The target was a DUF4926 domain-containing protein from Pseudomonadota.

Target sequence: MKPKINDVVRLICDMLGESLQAGALGVVVEEHSYPEEAYEIEFSSENGKTIAQLALLPNQFVLIAV

Starting antibody Fv, numbered sequentially along each chain: VH: QVQLQESGPGLVKPSETLSLTCTVSGGSVDDPSVYWGWIRQPPGKGLEWIGSIFLGTTANYNPSLKSRVTISVDTSKNQFSLKMNSMTAADTAVYYCAREEVKVILGKSRQIWEVFGYWGQGTLVTVSS VL: QSALTQPPSVSGAPGQRVAISCTGSSANIGGGLVVHWYQQLPRTAPKLLIYGNDNRISGVPDRFSGSQSGTSASLVITGLQPEDEADYFCQSYDSSLSARVFGTGTKVTVL

Backbone model:
């Protein structure tokens, strides 16, 4: 369904400018509706340090866990 | 219920290439929520992660094995596979395929991990001349 | 060379307590990387038991518990039962090896 803050997501396309590959796990930290539906996703390393935080469109990730 | 089954030869000659296949049932190998992995266990010894693949596109390999390992996906057969070149006696092991699961801790600091939640029964591969 | 070291074996009588150590380094457990634990019954595949140091998988009895301190982790089994006889493996991530790493394994014997 629609992503919400604190949802877990998986990236389905590479974001090489951020050193992220498809398959990276992230958390929704902000929702945006203007100018278009987008979500701020925080990606972290295995030890919890933030690798990147960026705005993504719904077709760039999938929700994990229900 | 997702089930995993390894198949392939039980005997491989030194320097030859191992080719194993994992057949997935009760789920889909192109599930965008999970990774698919290979892990091996030499007789009487511990476990070694070989590598994992996402959507047939992103593969992550144990750097100690990366030069001779390839993992691939065949969505038409609902399978994923392991090829390992230049086999030696040290590669004799039970080989497991596995599905990685995402685990999330709520109520503490938010933490997300991938764990090996589903395993095949394993297949013994002996490297012998 | 193993990144995570476990005692080869531990034993106890039914009802007793056993503890299994998993000794790592600053490149793994000591660097904030969590530990997961797997149980491997004889002639079977490993099964996830505990994840994220101390979270039991659904259906795992509460006599199993995990903890982490410094560069080491521990799996404790209280009220030891005959069905607990198995090999136990810890697993973490090692930043220096850039790999998931499993411990050397511990055989639990019920006397």
């Amino acid at each position: 369904m629609k992503p919400k803050i604190n949802d877990v997501v998986r990236l389905i396309c590479d974001m090489l400018g951020e050193s992220l590959q498809a398959g990276a796990l992230g958390v929704v930290v902000e929702e945006h509706s203007y100018p278009e539906e987008a979500y701020e996703i925080e990606f972290s390393s295995e030890n919890g340090k933030t690798i990147a935080q960026l705005a993504l469109l719904p077709n760039q990730f999938v929700l994990i866990a229900v | 219920q997702v089930q995993l089954q390894e198949s392939g030869p039980g005997l491989v000659k030194p320097s030859e290439t191992l080719s194993l296949t994992c057949t997935v049932s009760g789920g889909s190998v192109d599930d965008p929520s999970v990774y698919w992995g290979w892990i091996r266990q030499p007789p009487g010894k511990g476990l070694e992660w070989i590598g994992s693949i996402f959507l047939g596109t992103t593969a992550n390999y144990n750097p100690s094995l990366k030069s001779r390992v390839t993992i691939s996906v065949d969505t038409s057969k609902n399978q994923f596979s392991l090829k390992m070149n230049s086999m030696t006696a040290a590669d004799t092991a039970v080989y497991y395929c596995a599905r990685e699961e995402v685990k999330v801790i709520l109520g503490k600091s938010r933490q997300i991990w991938e764990v090996f939640g589903y395993w095949g029964q394993g297949t013994l591969v002996t490297v012998s001349s | 060379q193993s990144a995570l070291t476990q005692p080869p074996s531990v034993s106890g009588a039914p009802g007793q307590r056993v503890a299994i150590s998993c000794t790592g380094s600053s490149a793994n457990i000591g660097g904030g990387l969590v530990v997961h634990w797997y149980q491997q019954l004889p002639r079977t595949a490993p099964k996830l038991l505990i994840y994220g140091n101390d979270n039991r998988i659904s259906g795992v009895p509460d006599r199993f518990s995990g903890s982490q301190s410094g560069t080491s982790a521990s799996l404790v089994i209280t009220g030891l039962q005959p069905e607990d006889e198995a090999d136990y493996f810890c697993q973490s991530y090692d930043s220096s090896l850039s790999a998931r790493v499993f411990g050397t394994g511990t055989k639990v014997t019920v006397l």

All structures and binding effects described here were computed, and none was measured.

The first trial introduced isoleucine in place of H:Val102, serine in place of L:Gly32 and valine in place of L:Leu33, and predicted affinity decreased. (H: and L: mark the binder's heavy and light chains; unprefixed residues are the target's.) In CDR-H3, isoleucine met the same Leu25 and Ile64 as valine had. In CDR-L1, the serine hydrogen-bonded to the Asn47 backbone, but the shortened L:Val33 lost Glu46 and only grazed Asn47, which may have outweighed that gain. The starting design remained the reference, the best design so far and the basis for the next trial.

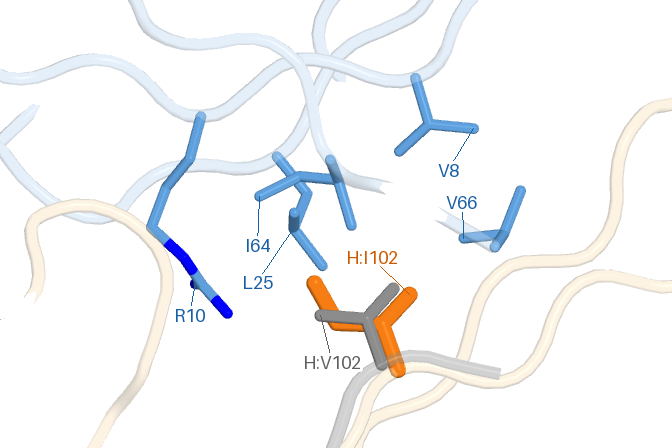
Isoleucine in place of H:Val102 near Leu25 and Ile64, with the old side chain gray, the new one orange and target residues blue. Throughout, dashed lines are the polar contacts of just the one model drawn; some don't hold up in repeat predictions, and the text doesn't count them.

Leucine in place of H:Phe54 and arginine in place of H:Leu106 were predicted to strengthen binding in trial 2. The CDR-H2 phenylalanine had covered Arg10, Ile12, Ala22 and Gly23, whereas leucine retained only Arg10; neither residue at H:106 made a lasting contact. H:Thr58 released Gln21 and Ala22, and H:Val104 left Val8, while H:Val102 reached Val66 and H:Trp113 settled against Glu46. The benefit may have come from this shift toward CDR-H3, although the contacts did not clearly explain it. Both mutations entered the reference.

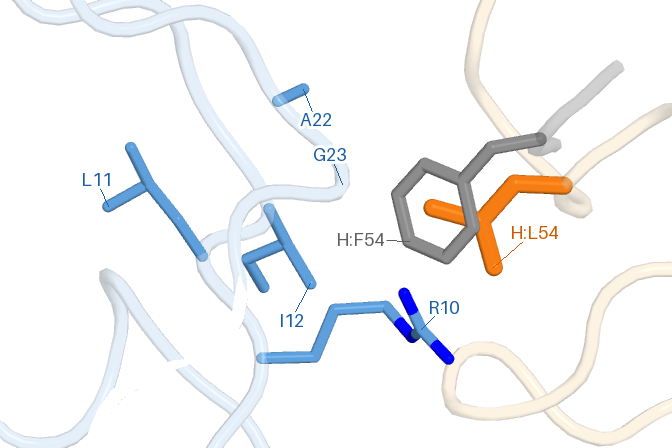
Leucine in place of H:Phe54, shown with Arg10, Ile12, Ala22 and Gly23.

Trial 3, with glycine in place of H:Ser109 and proline in place of L:Gly32, was computed to be unfavorable. Glycine gave up the serine's faint contact with Asn6 and Val27. Proline lay against Glu46 and Asn47, but H:Trp113 no longer rested against Glu46, so the light chain may have gained at the expense of CDR-H3.

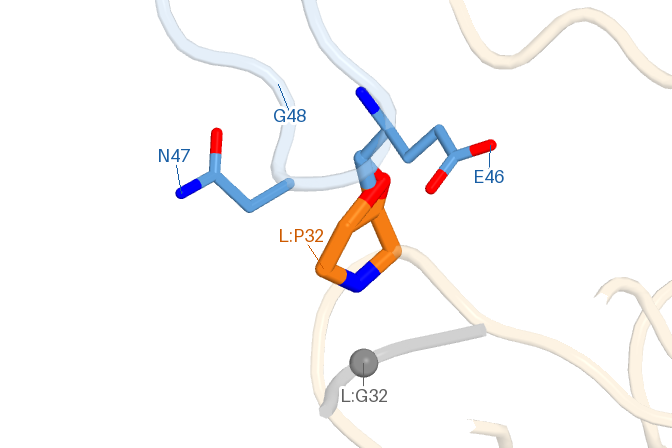
Proline in place of L:Gly32 beside Glu46, Asn47 and Gly48, with the old binder laid onto the new pose.

Trial 4 combined glutamine in place of H:Ser33, asparagine in place of L:Gly31 and serine in place of L:Gly32. Predicted affinity was much lower. The CDR-H1 glutamine kept the backbone hydrogen bond to Arg10 and extended to Ile64 and the Ala65 backbone, while both light-chain replacements stayed near Asn47. H:Trp113 and L:Leu33 loosened their hold on Glu46. Lost glycine flexibility could have contributed, but the contacts alone did not account for so large a decline.

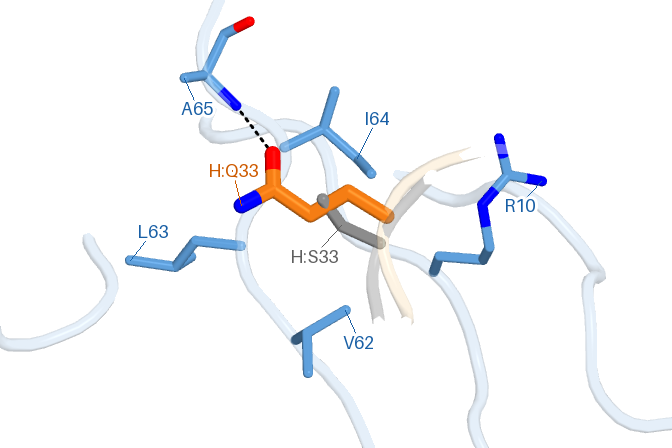
Glutamine in place of H:Ser33, shown with Arg10, Ile64 and Ala65.

In trial 5, asparagine in place of H:Pro32, methionine in place of H:Leu54 and threonine in place of H:Ser109 were expected to hurt considerably. Proline had rested against Val62, whereas the polar asparagine merely brushed Val62 and Ile12. Methionine preserved the Arg10 contact, and threonine met Gly48. Losing a rigid, nonpolar residue beside a hydrophobic patch was a plausible cost.

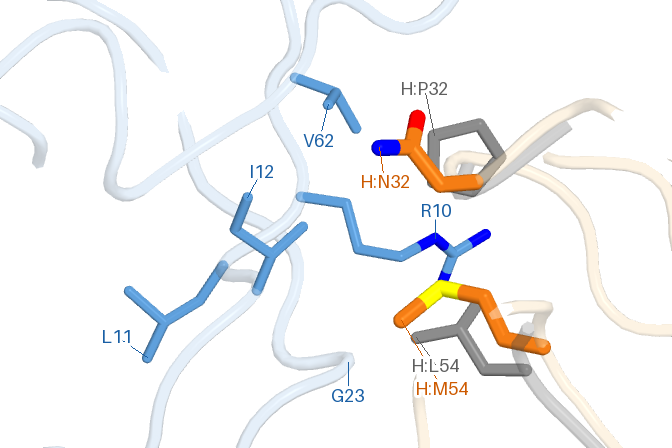
Methionine in place of H:Leu54 and asparagine in place of H:Pro32, near Arg10, Ile12 and Val62.

Leucine in place of H:Pro32 and histidine in place of L:Gly32 followed in trial 6 and were predicted to weaken binding. Leucine kept Val62 and added Ile12 and a backbone hydrogen bond to Arg10. Histidine lay along Asn47 and Gly48, bonding to the Asn47 backbone. However, H:Tyr35 lost Gly23, H:Val102 lost Val66 and H:Trp113 drew back from Glu46, suggesting that the larger side chains disturbed the fit elsewhere.

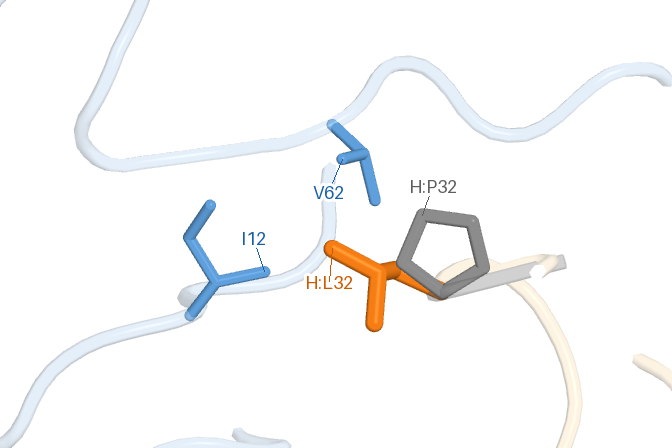
Leucine in place of H:Pro32, shown with Ile12 and Val62.

With asparagine in place of H:Trp113 and tryptophan in place of H:Glu114, predicted affinity fell sharply in trial 7. The variant could not be placed reliably on the target, so its contacts were unknown. In the reference, H:Trp113 had lain against Glu46 and bonded to its backbone, and H:Glu114 had formed a salt bridge with Arg10. Removing both the aromatic ring and the charge probably deprived CDR-H3 of its anchorage.

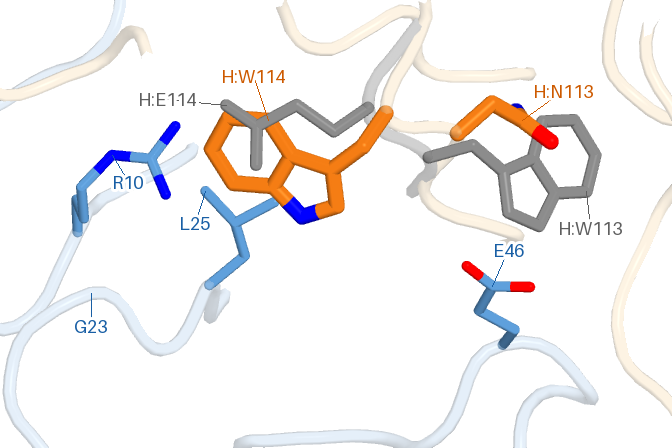
Tryptophan in place of H:Glu114 and asparagine in place of H:Trp113 near Arg10, Leu25 and Glu46, with the variant laid onto the earlier design's pose.

Trial 8 carried alanine in place of H:Pro32, valine in place of H:Leu54 and serine in place of L:Leu33, a set computed to be unfavorable. Alanine still met Val62 and gained a backbone hydrogen bond to Arg10, and valine still met Arg10. Serine, however, scarcely reached Glu46, against which the leucine had rested. Reduced nonpolar surface and loss of the proline's rigidity may both have mattered.

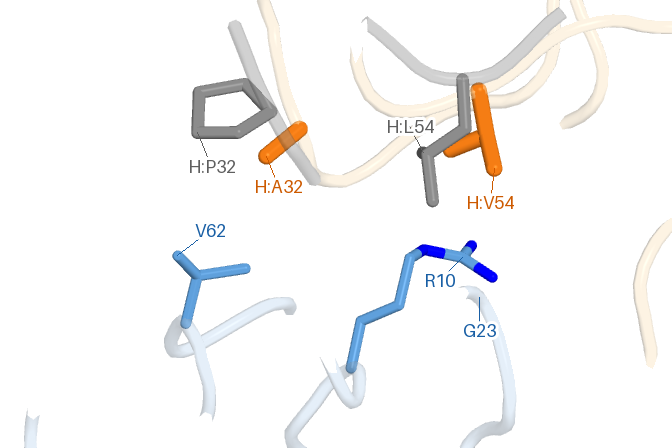
Alanine in place of H:Pro32 and valine in place of H:Leu54, shown with Arg10, Gly23 and Val62.

Isoleucine in place of H:Pro32, asparagine in place of H:Val102 and valine in place of H:Glu114 were predicted to weaken binding severely in trial 9. Again, no trustworthy binding geometry emerged. The mutations replaced the proline beside Val62, put a polar amide where valine had met Leu25, Ile64 and Val66, and removed the charge paired with Arg10. The resemblance to trial 7 pointed to H:Glu114, without isolating it.

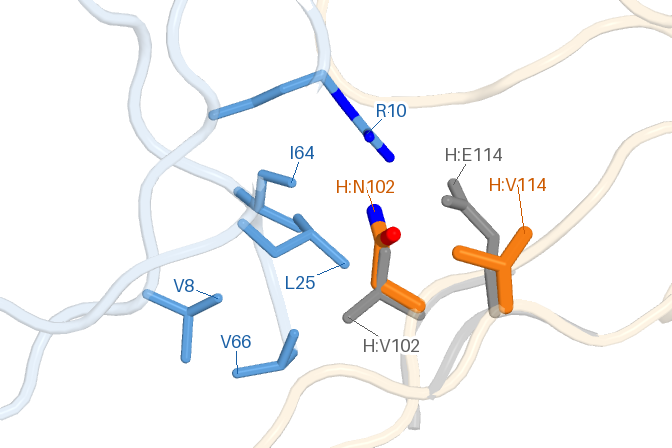
Asparagine in place of H:Val102 and valine in place of H:Glu114 near Arg10, Leu25, Ile64 and Val66, with the variant laid onto the earlier design's pose.

For trial 10, alanine in place of H:Val102 and lysine in place of H:Ser109, predicted affinity was far lower. Alanine retained Leu25 but fell short of Ile64 and Val66, and the lysine found no stable partner. H:Tyr35 also lost Gly23. A single methyl group probably left this hydrophobic patch underfilled.

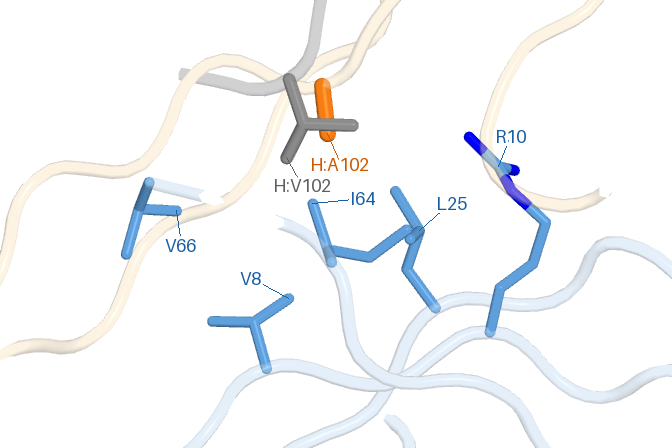
Alanine in place of H:Val102, shown with Leu25, Ile64 and Val66.

Trial 11 paired asparagine in place of H:Ser33 with leucine in place of H:Tyr35 and was computed to be strongly unfavorable. Like glutamine before it, asparagine kept the Arg10 bond and reached Ile64 and the Ala65 backbone. Leucine touched Arg10 but not Gly23. A flat aromatic ring can lie over both an arginine and an exposed glycine, and the branched leucine may have been a poor substitute.

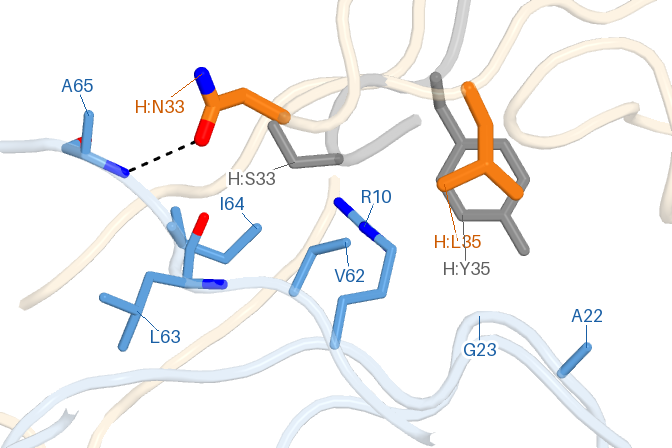
Asparagine in place of H:Ser33 and leucine in place of H:Tyr35, near Arg10, Gly23, Ile64 and Ala65.

Aspartate in place of H:Ser33, threonine in place of H:Ser109 and leucine in place of H:Arg110 produced a large decrease in predicted affinity in trial 12. Aspartate preserved the backbone bond to Arg10 but brought a charge against the nonpolar Ile64, and threonine had no persistent contact. At H:110, a salt bridge with Glu42 gave way to nonpolar contact with Val27, while H:Tyr35 lost Gly23. Either change in charge could have been costly.

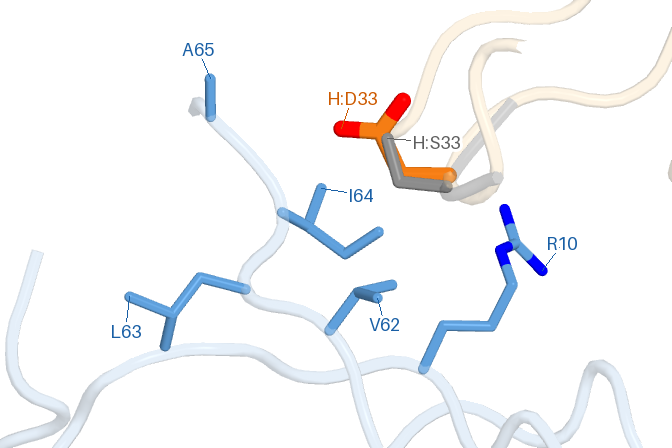
Aspartate in place of H:Ser33, shown with Arg10, Val62 and Ile64.

In trial 13, glycine in place of H:Tyr35 and threonine in place of H:Ile112 were expected to hurt. Glycine abandoned Arg10 and Gly23, and threonine kept Val8 but lost Leu25. The binder shifted: H:Leu54 and H:Leu55 moved onto Gly23 and Arg10, respectively, and the backbone bond to Arg10 passed from H:Ser33 to H:Pro32. This rearrangement apparently made up only part of the lost packing.

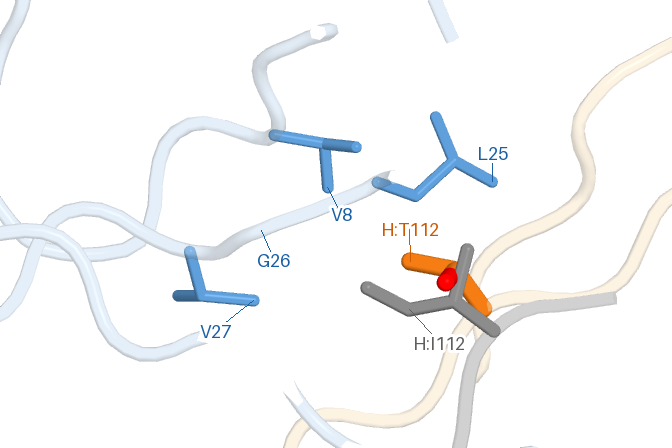
Threonine in place of H:Ile112, shown with Val8, Leu25 and Val27.

Trial 14 introduced threonine in place of H:Tyr35, phenylalanine in place of H:Ser109 and glutamate in place of L:Gly32, and predicted affinity was lower. Threonine lost Gly23 and hardly reached Arg10, to which H:Ser33 was no longer bonded. Phenylalanine gained Asn47 and Gly48, and glutamate met Ser45 and Glu46. The weakened hold on Arg10 and the acid placed beside Glu46 were both possible penalties.

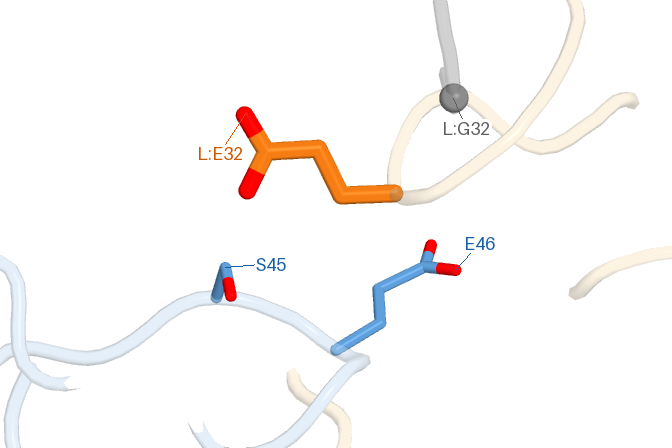
Glutamate in place of L:Gly32, shown with Ser45 and Glu46.

Glutamate in place of H:Pro32, leucine in place of H:Val104 and isoleucine in place of L:Leu33 were computed to be unfavorable in trial 15. Glutamate exchanged Val62 for Ile12, a hydrophobic neighbor ill suited to a carboxylate. Leucine added Val8 to the existing Val66 contact, while isoleucine moved from Glu46 to Asn47 and H:Trp113 lost its packing against Glu46. Any benefit from the longer residue at H:104 could not be separated from these changes.

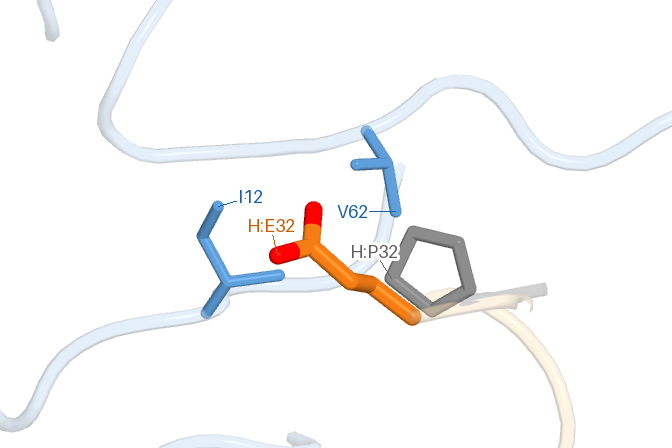
Glutamate in place of H:Pro32, shown with Ile12 and Val62.

Trial 16 tested threonine in place of H:Ser33 and leucine in place of L:Gly32, which were predicted to weaken binding greatly. Threonine kept the Arg10 bond and added Val62 and Ile64, and leucine reached Gly48, but H:Trp113 again eased away from Glu46. The contacts did not explain the size of the loss, although it fitted the emerging pattern that both positions preferred their small original residues.

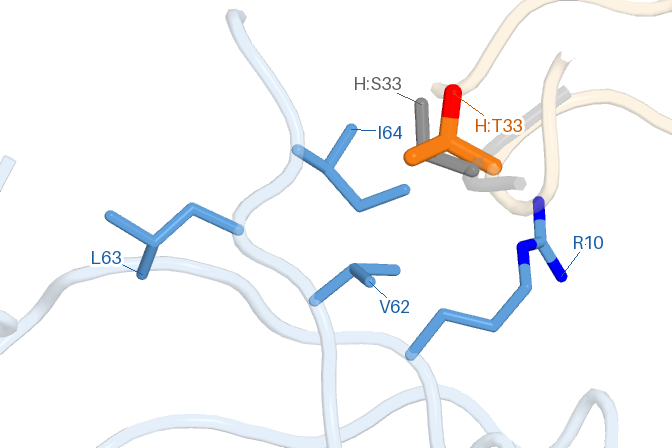
Threonine in place of H:Ser33, shown with Arg10, Val62 and Ile64.

With arginine in place of H:Gln111, tyrosine in place of H:Trp113 and aspartate in place of L:Gly30, predicted affinity increased greatly in trial 17. Glutamine had only skimmed Glu46, whereas arginine lay along Asn47 and Gly48 and hydrogen-bonded to the Asn47 backbone. Tyrosine remained against Glu46, without the tryptophan's bond to the target backbone. Where glycine had made no lasting contact, aspartate formed a salt bridge with Lys49 and bonded through its backbone to Asn47. L:Leu33 lost Glu46, but H:Tyr35 gained a bond to the Ala22 backbone. Gripping the Glu46–Lys49 loop with both chains probably underlay the gain, though no mutation could be credited alone. All three were carried into the reference.

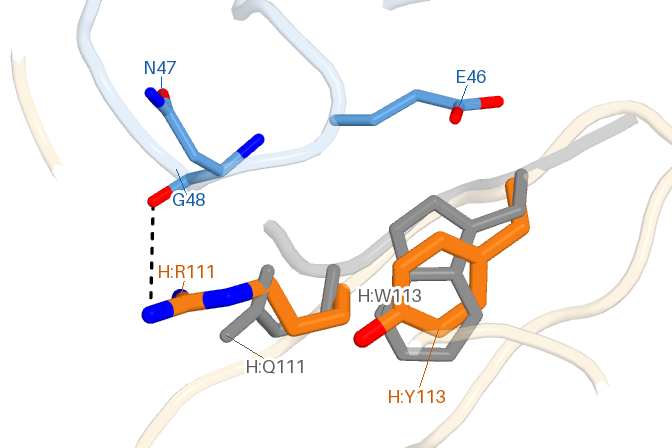
Arginine in place of H:Gln111 and tyrosine in place of H:Trp113, shown with Glu46, Asn47 and Gly48.

In trial 18, asparagine in place of H:Ser33, lysine in place of H:Tyr35 and aspartate in place of H:Glu101 were expected to hurt substantially. Asparagine again extended to Ile64 and Ala65, and neither acid at H:101 engaged the target. Lysine still touched Arg10 and Gly23, but it lost the Ala22 bond and placed a positive charge beside Arg10, where repulsion was likely. Hydrophobic contacts with Val8, Val62 and Ile64 were lost elsewhere in the binder.

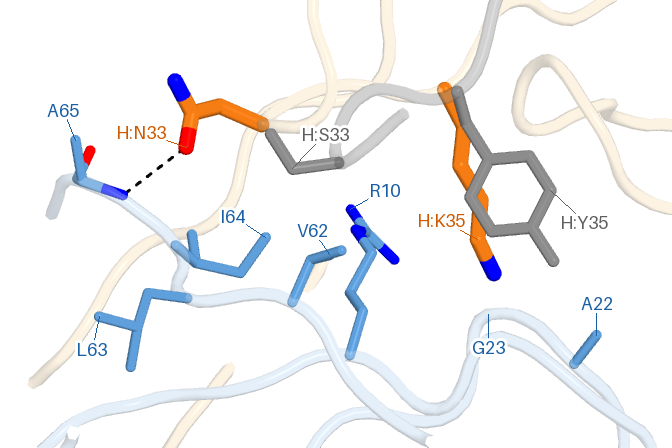
Asparagine in place of H:Ser33 and lysine in place of H:Tyr35, near Arg10, Ala22, Gly23, Ile64 and Ala65.

The best design overall was that of trial 17, which also retained both mutations from trial 2. Its interface was modelled with confidence, and its predicted affinity was far higher than that of the starting design.

Final sequence: VH: QVQLQESGPGLVKPSETLSLTCTVSGGSVDDPSVYWGWIRQPPGKGLEWIGSILLGTTANYNPSLKSRVTISVDTSKNQFSLKMNSMTAADTAVYYCAREEVKVIRGKSRRIYEVFGYWGQGTLVTVSS VL: QSALTQPPSVSGAPGQRVAISCTGSSANIDGGLVVHWYQQLPRTAPKLLIYGNDNRISGVPDRFSGSQSGTSASLVITGLQPEDEADYFCQSYDSSLSARVFGTGTKVTVL

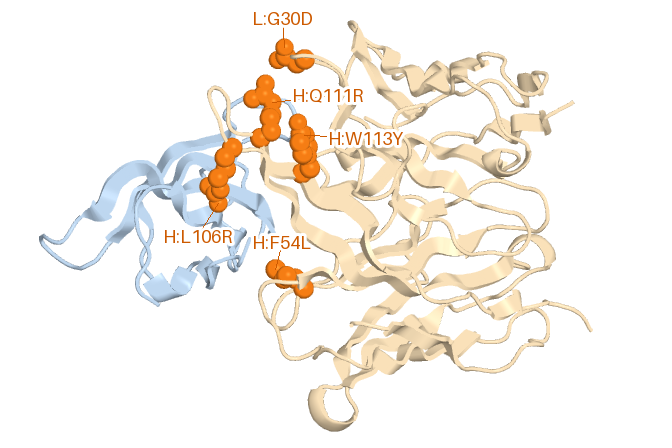
The whole final complex, with the target pale blue, the binder pale orange and side chains that differ from the start as orange spheres.

Because every trial combined mutations, preferences at individual positions remained inferences. The predictions favored surrounding Arg10 with an acid at H:114, a tyrosine at H:35, a leucine at H:54 and the backbone of a small serine at H:33. On the neighboring hydrophobic surface, they favored proline at H:32 against Val62, valine at H:102 against Leu25 and Ile64, and aliphatic residues at H:104 and H:112 against Val8, Val66 and Leu25. The Glu46–Lys49 loop was best served by an aromatic residue at H:113, arginine at H:111 and aspartate at L:30, while arginines at H:106 and H:110 hydrogen-bonded to Asn6 in the final model.

The predictions disfavored removing the acid at H:114, placing a positive charge beside Arg10, and setting polar or undersized residues against the hydrophobic surface. They also went against every variant that enlarged H:Ser33 or L:Gly32, or replaced H:Pro32, H:Tyr35 or H:Val102, even when new contacts appeared. The favored binder kept this core and added complementary charge and hydrogen bonds along the Glu46–Lys49 loop.